# Side chains at the interface of a minibinder and a DUF7793 protein

The target is a DUF7793 domain-containing protein from Aureispira.

Target sequence: MEYRTQALIITLRPDDIIEIKTDPNWDKPDTLEIAMENAAAMKKAIDGKKRALLSYNPHTHMSKEVLKYYSDVNPTLGAVATAMILTSFGSKVVGNLFLKTQKKDYPIKIFTAKERDQAVAWLLDQIKKSAD

Starting minibinder sequence: NIIKFSDLEYLIFVQFGGDFSNNMLRVFFRIMREIDALIEKLDKEMEAESSPKIKKELVEDFKKKVLALVKELFKELEEVKELEEATGVSGDNN

This is the structural model for those sequences.
């Protein structure tokens, strides 16, 4: 099942993984209105169920206000885990090193595009663990 | 005021809770530019290297340098935050 915003293509898979991609035609900054639309679509796709996010190429242009909105709303969406696909090996290493220093309870892990199958496997494991 | 973030910068910023003063943002992006330079160097070195042993050494050296910068980032962000709380000034004078 697919959910579209002006900026995002959100795909709910049969295995409860939610793929989030930036629409390739979207080239504008996120306004607060756009960010609220994106969050509502993600929350609708999660639907309070044991579902996990596979995120590609997050938005790179936004105000400080919009960044704070995402920071505030993302924990309320209800996903059990997030895998992020980054474009380079070095970015993956830094991202995972940084996440290790944060001691947060919410599972987030960084993968490269070549590691998509590994990201999917990790997310499925997180969904299984959340049922316990 | 629209800010351009890399995917990695977005991830890190959101993990901090997204509540940075302008002075904290200046510190964040200065340190992130240094980390980005290390990333670019590592990506080129890993692409050019075929030895698994040498690749492992490159990654370990990289991690050590990045960890030092991450510690510097946390220290400097805390110093700016403490100064702004003590004075009530966010550094938005112009």
């Amino acid at each position: 099942m697919e959910y579209r915003t002006q900026a995002l293509i959100i795909t709910l898979r049969p295995d409860d993984i939610i793929e989030i991609k930036t629409d390739p035609n979207w080239d504008k900054p996120d306004t607060l209105e756009i960010a609220m639309e994106n969050a509502a679509a993600m929350k609708k796709a999660i639907d309070g169920k044991k579902r996990a996010l596979l995120s590609y190429n997050p938005h790179t242009h936004m105000s400080k206000e919009v960044l704070k909105y995402y920071s505030d709303v993302n924990p309320t969406l209800g996903a059990v885990a997030t895998a992020m696909i980054l474009t380079s090996f070095g970015s993956k290493v830094v991202g995972n090193l940084f996440l290790k220093t944060q001691k947060k309870d919410y599972p987030i892990k960084i993968f490269t595009a070549k590691e998509r199958d590994q990201a999917v496997a990790w997310l499925l494991d997180q969904i299984k663990k959340s049922a316990d | 005021n629209i800010i351009k973030f890399s995917d990695l910068e977005y991830l890190i910023f959101v993990q901090f809770g997204g509540d940075f003063s302008n002075n904290m943002l200046r510190v964040f992006f200065r340190i992130m530019r240094e980390i980005d330079a290390l990333i670019e160097k590592l990506d080129k070195e890993m692409e050019a290297e075929s030895s698994p042993k040498i690749k492992k050494e490159l990654v370990e050296d990289f991690k050590k340098k990045v960890l030092a910068l991450v510690k510097e980032l946390f220290k400097e962000l805390e110093e700016v935050k403490e100064l702004e709380e003590a004075t009530g000034v966010s550094g938005d004078n112009n």

All structures here, and all gains, losses and neutral effects, are computational estimates rather than measurements.

## Around target residues 88 to 94

The first candidate changes binder leucine 8 to tyrosine. In the starting design, which is the current lead, this helix 1 leucine rests against target Val94. After the mutation, the binder is predicted to bind more loosely. Tyr8 touches target Ser91 as well as Val94, and binder Met32 reaches target Phe98. Added contacts need not mean a better fit, and the large, polar-tipped ring may suit this spot less well than leucine.

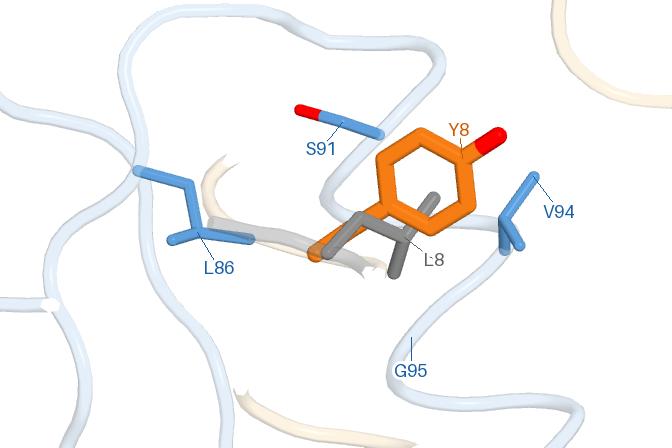
Leucine 8 to tyrosine, with the old side chain in gray, the new one in orange, and target Leu86, Ser91, Val94 and Gly95 in blue. The close-ups each come from a single predicted structure, whose polar contacts are dashed; the discussion ignores those that don't recur across predictions.

In binder helix 2, aspartate 43 to arginine replaces a residue that hydrogen bonds to target Ser88 and the backbone of target Gly90. The mutation appears to impair predicted binding severely. No reliable pose emerges, but a long, positive side chain probably cannot reproduce the bonds of a short carboxylate.

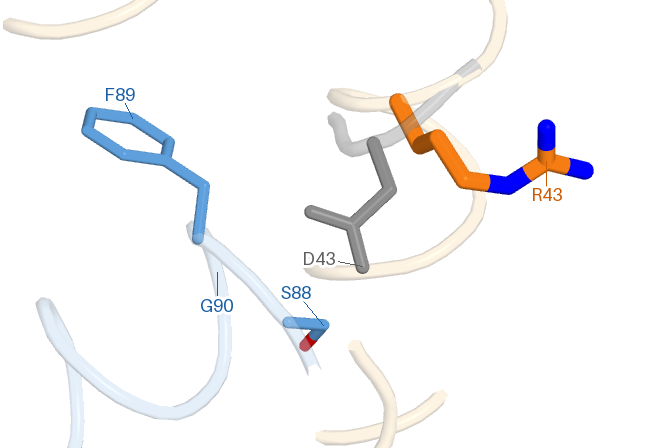
Aspartate 43 to arginine, overlaid on the earlier pose beside target Ser88, Phe89 and Gly90.

## The binder's N-terminal loop and helical faces

The next candidate pairs asparagine 1 to tyrosine with phenylalanine 13 to valine. Binder Asn1 only grazes target Met62, Ser63 and Lys64, while Phe13 in helix 1 lies against target Leu67. With both mutations, the complex is predicted to form far less readily. Its geometry is uncertain, and the two effects cannot be separated.

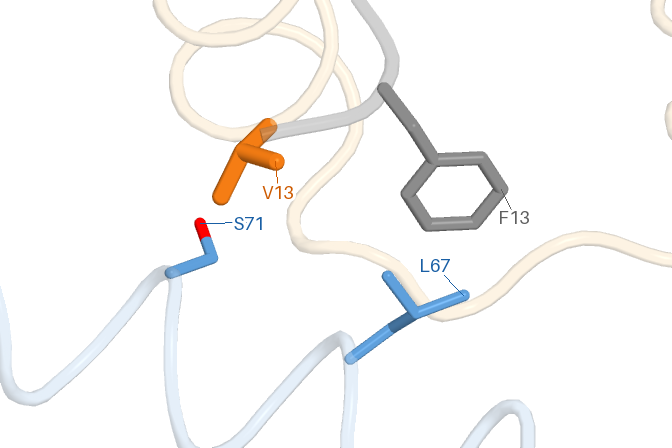
Phenylalanine 13 to valine, overlaid on the earlier pose near target Leu67 and Ser71.

Isoleucine 2 to valine comes with valine 70 to phenylalanine. Binder Ile2 nestles among target Pro29, His61, Met62 and Ser63, and Val70 in binder helix 3 touches target Phe98. In the modelled complex, this variant binds far less favorably than the current lead. It has no dependable placement, so contacts cannot explain the loss.

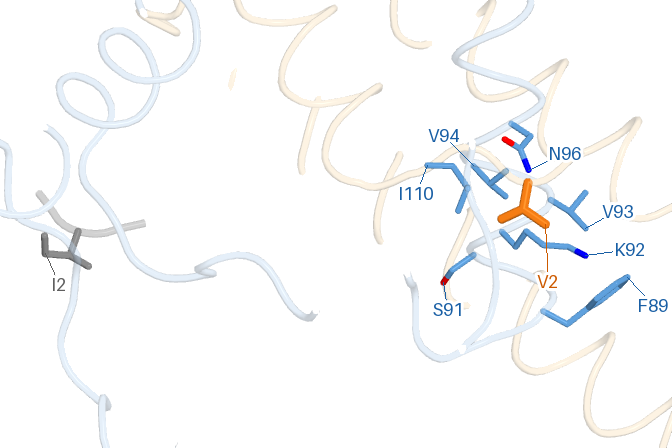
Isoleucine 2 to valine, overlaid on the earlier pose, with target residues including Phe89, Val93 and Val94.

Another candidate combines aspartate 7 to glutamate with phenylalanine 20 to serine. Binder Asp7, in helix 1, touches target Asn57 and Leu86, and binder Phe20 makes a backbone hydrogen bond from the following loop to target Lys64. After these mutations, the binder is expected to bind much more loosely. The pose is unresolved, and either the longer acid or the missing ring could be responsible.

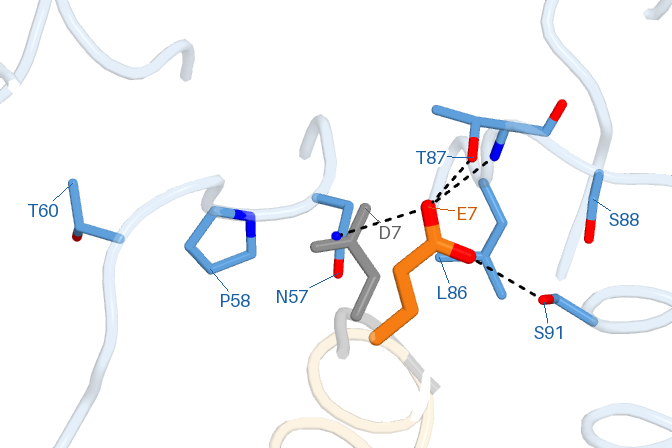
Aspartate 7 to glutamate, with target residues including Asn57, Thr60 and Leu86.

Leucine 8 to isoleucine and isoleucine 35 to methionine alter two binder residues that meet target Val94 from helices 1 and 2. The pair appears to weaken predicted binding greatly, leaving no trustworthy pose. Both replacements are hydrophobic, which suggests that shape matters at one or both positions.

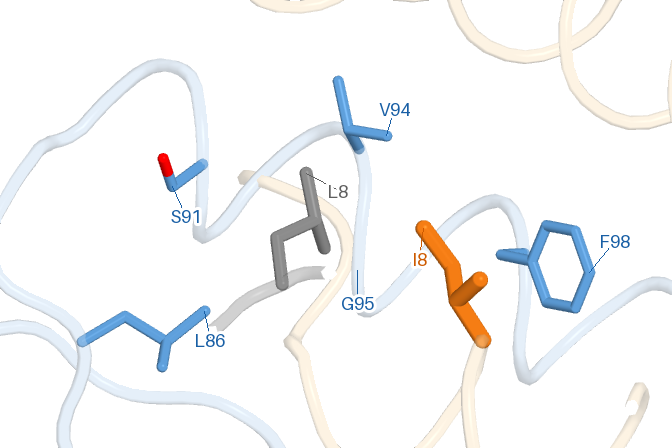
Leucine 8 to isoleucine, overlaid on the earlier pose near target Leu86, Ser91, Val94 and Phe98.

## Helix 3 and target residues 93 to 98

Phenylalanine 62 to histidine changes a binder ring that covers target Val93 and Val94. Upon this mutation, the complex is expected to form far less readily. The binder cannot be placed with confidence, but a smaller, polar ring is plausibly a poor partner for two valines.

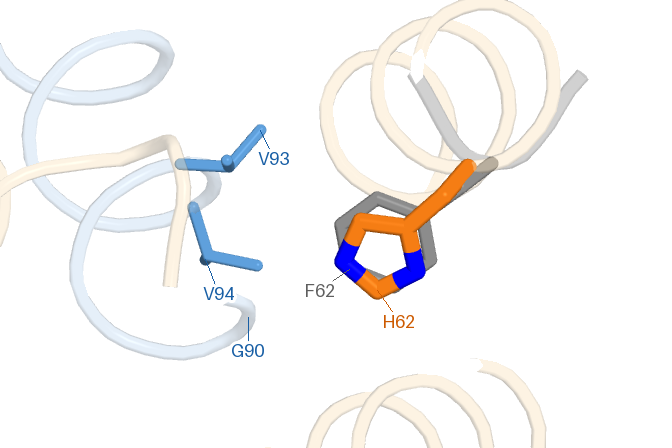
Phenylalanine 62 to histidine, overlaid on the earlier pose beside target Gly90, Val93 and Val94.

Valine 70 to phenylalanine now comes alone, at the binder position facing target Phe98. In simulations, the variant is predicted to bind far more favorably than the starting design, and it becomes the current lead. Phe70 spans target Val94, Leu97 and Phe98. Binder Gln15 also gains target Phe98, and binder Lys63 and Leu67 reach target Leu97. The ring probably fills hydrophobic space that valine leaves open. The earlier loss with this mutation therefore points to isoleucine 2 to valine, alone or in combination.

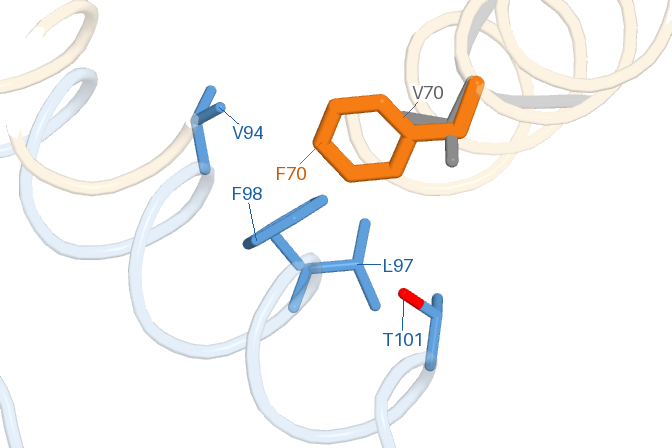
Valine 70 to phenylalanine, with target Val94, Leu97, Phe98 and Thr101.

## Contacts with target Leu67 and Leu97

With Phe70 carried forward, phenylalanine 13 to alanine removes the binder ring lying on target Leu67. After the mutation, the binder is predicted to bind much more loosely. Ala13 makes no lasting contact, binder Ile2 loses target Met62 and Ser63, and binder Tyr10 loses target Leu67. In this particular sequence, the ring may help seat its neighbors.

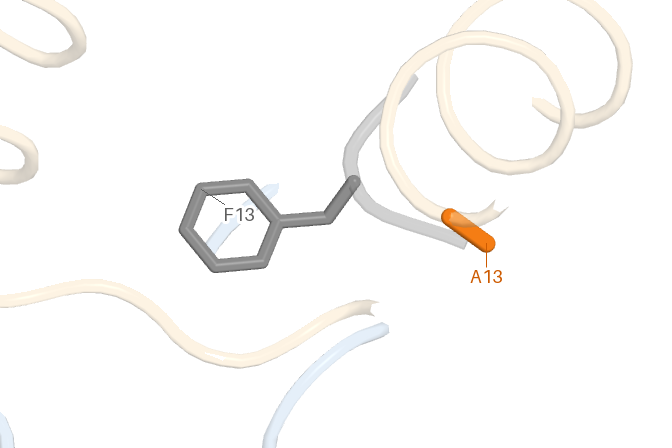
Phenylalanine 13 to alanine, with the old binder overlaid on the new pose and no target residue near enough to draw.

Lysine 63 to methionine alters a binder residue lying along target Val93 and Leu97. It appears to have little effect on predicted binding, and the lead keeps lysine. Methionine touches the same pair, suggesting that lysine's hydrocarbon stem already supplies the packing.

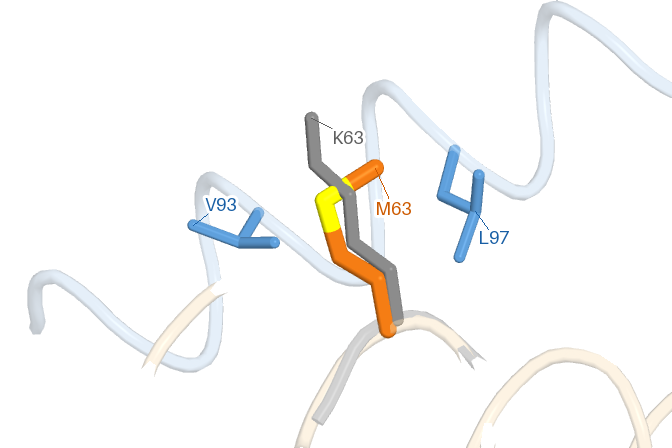
Lysine 63 to methionine, with target Val93 and Leu97.

Tyrosine 10 to phenylalanine removes the hydroxyl from a binder ring that contacts target Met62 and Leu67. The complex is predicted to form about as readily, so Tyr10 stays. Phe10 keeps both contacts and adds target His59 and Tyr70. The ring seems to matter more than its hydroxyl.

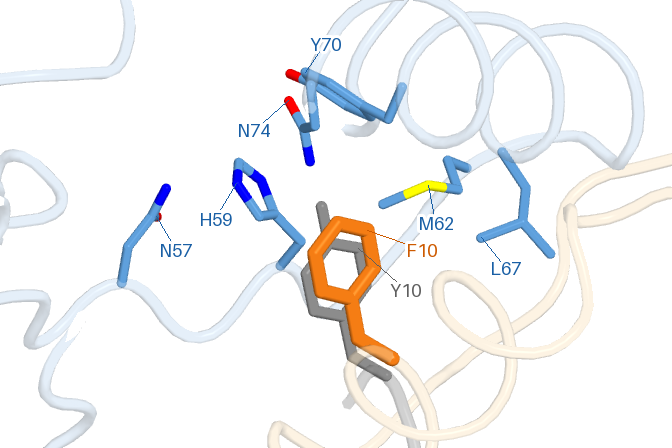
Tyrosine 10 to phenylalanine, with target residues including His59, Met62, Leu67 and Tyr70.

## The target surface from Phe89 to Thr101

In binder helix 2, isoleucine 39 to glutamine replaces a side chain seated on target Gly90 and Val94. In the computed complex, this variant binds far less favorably than the current lead. Gln39 keeps those contacts and hydrogen bonds to the side chain and backbone of target Ser91, while binder Asp92 loses a salt bridge to target Lys64. The new bonds may not repay the cost of taking an amide out of water.

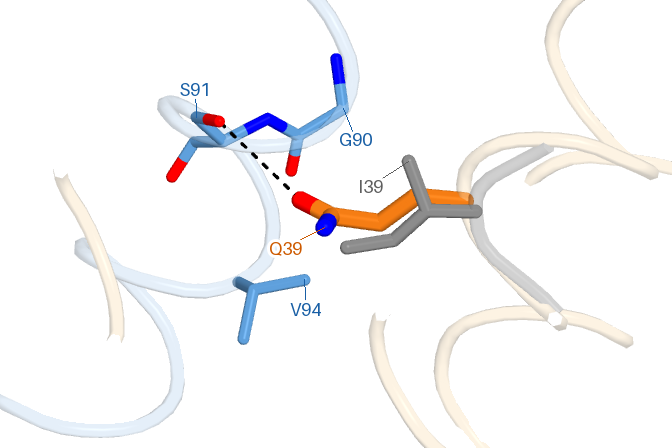
Isoleucine 39 to glutamine, with the old binder overlaid on the new pose beside target Gly90, Ser91 and Val94.

The next candidate joins leucine 8 to arginine with leucine 42 to lysine. Binder Leu8 touches target Ser91 and Val94 in the current lead, and binder Leu42 leans on target Phe89. After both mutations, binding is expected to be much looser. Arg8 retains only target Val94, and Lys42 has no stable partner on the target. Charges probably suit this largely nonpolar surface poorly, though neither mutation is tested alone.

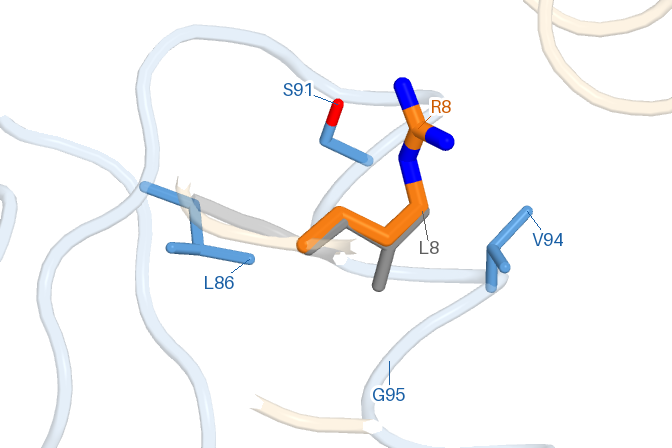
Leucine 8 to arginine, with target Leu86, Ser91, Val94 and Gly95.

Phenylalanine 70 to asparagine accompanies phenylalanine 74 to leucine in helix 3. Binder Phe70 covers target Val94, Leu97 and Phe98, and binder Phe74 meets target Phe98 and Thr101. The pair appears to impair predicted binding. Asn70 touches target Phe98 and hydrogen bonds to target Thr101, while Leu74 makes no persistent contact. Target Phe98 trades binder Gln15 and Phe16 for binder Ile35 and Val66, a rearrangement that seems not to make up for the lost rings.

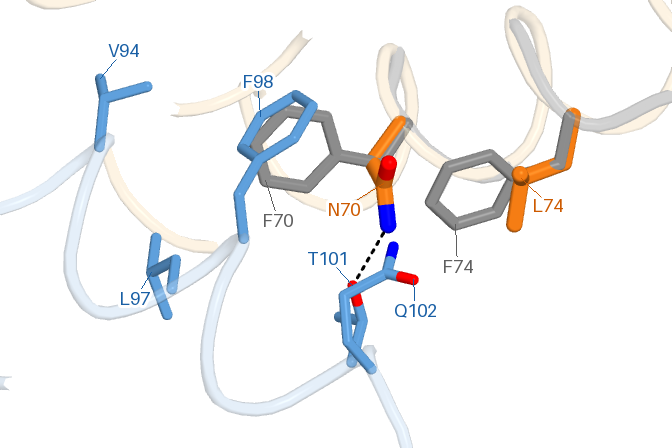
Phenylalanine 70 to asparagine and phenylalanine 74 to leucine, with target Val94, Leu97, Phe98, Thr101 and Gln102.

## Helix 1 and the loop before it

Phenylalanine 5 to tyrosine comes with phenylalanine 16 to leucine. Binder Phe5 shares a backbone hydrogen bond with target Thr60 and touches target Leu67, while binder Phe16 meets target Phe98. Upon these mutations, the complex is predicted to form more readily, and both enter the current lead. Both positions keep their contacts and Tyr5 adds target Met62, although binder Asn22 and Phe74 lose target Lys64 and Thr101, respectively. The contacts do not reveal which mutation helps.

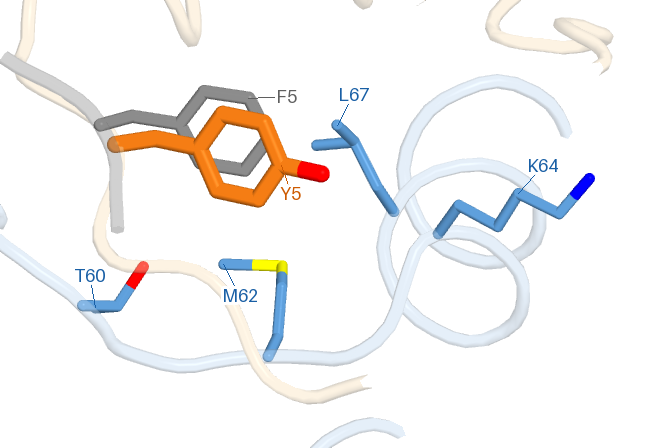
Phenylalanine 5 to tyrosine, with target Thr60, Met62, Lys64 and Leu67.

Aspartate 7 to proline is paired with phenylalanine 13 to alanine. Binder Asp7 touches target Asn57 and Leu86, and binder Phe13 touches target Leu67. In simulations, the variant is predicted to bind more favorably than the current lead, which it replaces. Pro7 and binder Leu8 rest on target Leu86, while Ala13 and binder Phe20 meet target Leu67. Binder Asn22 regains its bond to target Lys64, though backbone bonds to target Ser71 disappear.

Proline may suit the start of helix 1, where its rigidity is easily accommodated, but its contribution is not isolated. Alanine 13 alone is very costly in an earlier lead, so its effect seems to depend on the surrounding sequence.

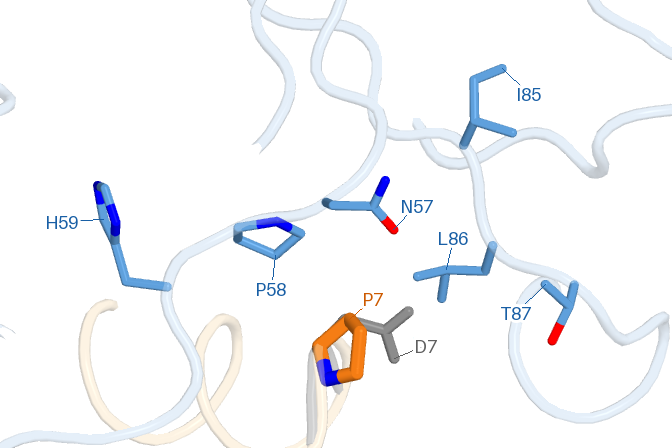
Aspartate 7 to proline, with target residues including Asn57, Pro58 and Leu86.

Next come asparagine 1 to leucine and tyrosine 5 to methionine. Binder Asn1 skims target residues 62 to 64, while binder Tyr5 bonds to the backbone of target Thr60 and lies against target Met62 and Leu67. After these mutations, the binder is expected to bind about as before, and neither is kept. Those contacts persist, and binder Ile3 adds packing with target Met62. Methionine can apparently cover the same patch, and a backbone bond needs no particular side chain.

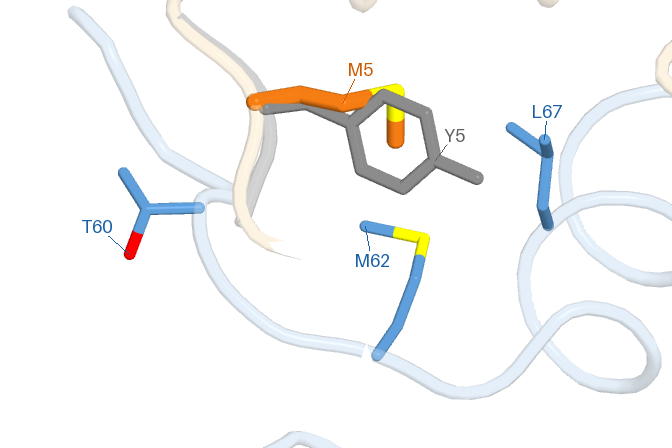
Tyrosine 5 to methionine, with target Thr60, Met62 and Leu67.

## The binder's loops and helix 3

Phenylalanine 20 to tyrosine accompanies phenylalanine 62 to arginine. Binder Phe20 contacts target Leu67, and binder Phe62 covers target Gly90, Val93 and Val94. The pair appears to impair predicted binding severely. Tyr20 exchanges its packing for a backbone hydrogen bond to target Lys64, and Arg62 merely brushes target Val93. Lost hydrophobic cover at position 62 would fit the histidine result, though Tyr20 may contribute.

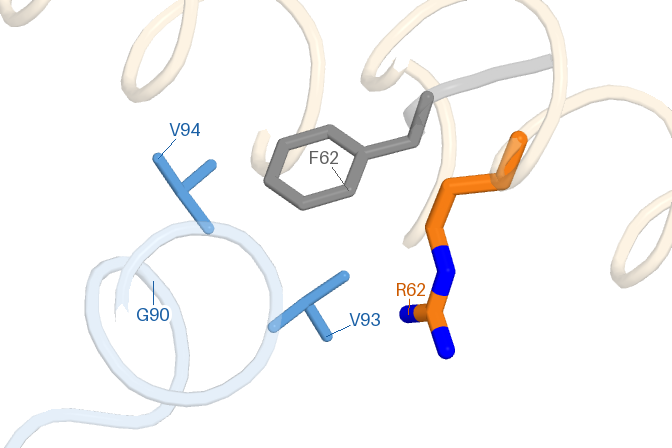
Phenylalanine 62 to arginine, with target Gly90, Val93 and Val94.

Tyrosine 5 to phenylalanine is combined with alanine 68 to proline. Binder Tyr5 engages target Thr60, Met62 and Leu67, whereas binder Ala68 has no regular contact with the target. The complex is expected to form about as readily, so the lead is unchanged. Phe5 keeps the same partners, suggesting that the hydroxyl is dispensable. Pro68 stays off the interface, and the contacts do not explain why helix 3 tolerates it.

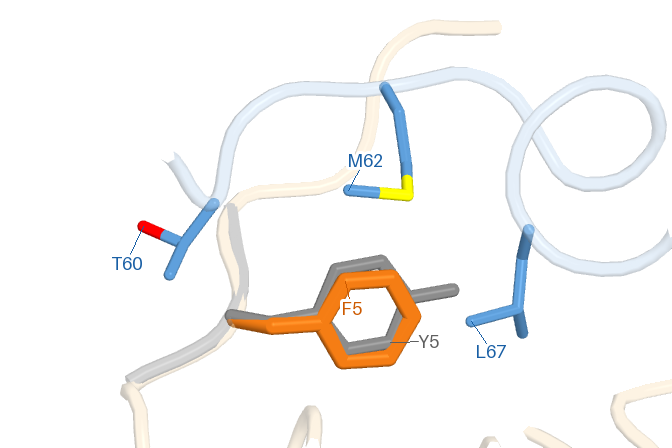
Tyrosine 5 to phenylalanine, with target Thr60, Met62 and Leu67.

## The whole interface

The best design of the series carries Tyr5, Pro7, Ala13, Leu16 and Phe70, and is predicted to bind far more favorably than the start, with a confidently modelled interface.

Final sequence: NIIKYSPLEYLIAVQLGGDFSNNMLRVFFRIMREIDALIEKLDKEMEAESSPKIKKELVEDFKKKVLALFKELFKELEEVKELEEATGVSGDNN

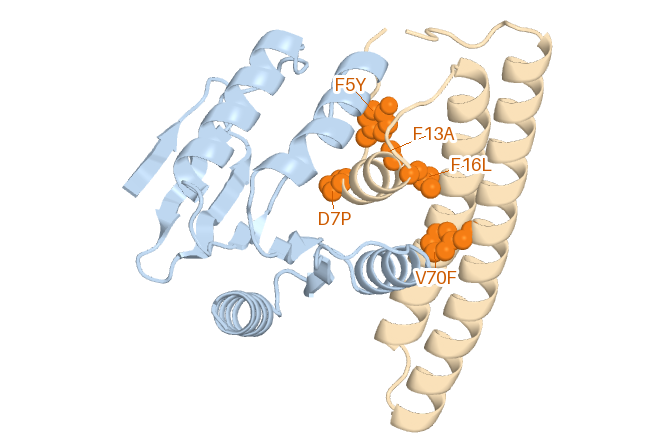
The final complex, with the target in pale blue, the binder in pale orange and side chains that differ from the start as orange spheres.

The predictions favor broad hydrophobic cover of the target helix from Phe89 to Phe98. The clearest preferences on the binder are phenylalanine at 70 and 62, isoleucine at 39 and leucine at 8, with Asp43 supplying hydrogen bonds at the start of that target helix.

Around target residues 60 to 67, they favor backbone pairing through binder positions 3 and 5, a sizeable, mostly nonpolar side chain at 5, an aromatic ring at 10 and probably isoleucine at 2. Pro7 with Ala13, and Tyr5 with Leu16, are supported as improvements only in pairs.

They disfavor polar or charged replacements on the binder's hydrophobic face, even those that add hydrogen bonds, as well as tyrosine at 8, arginine at 43 and removal of the Phe13 ring with no accompanying change.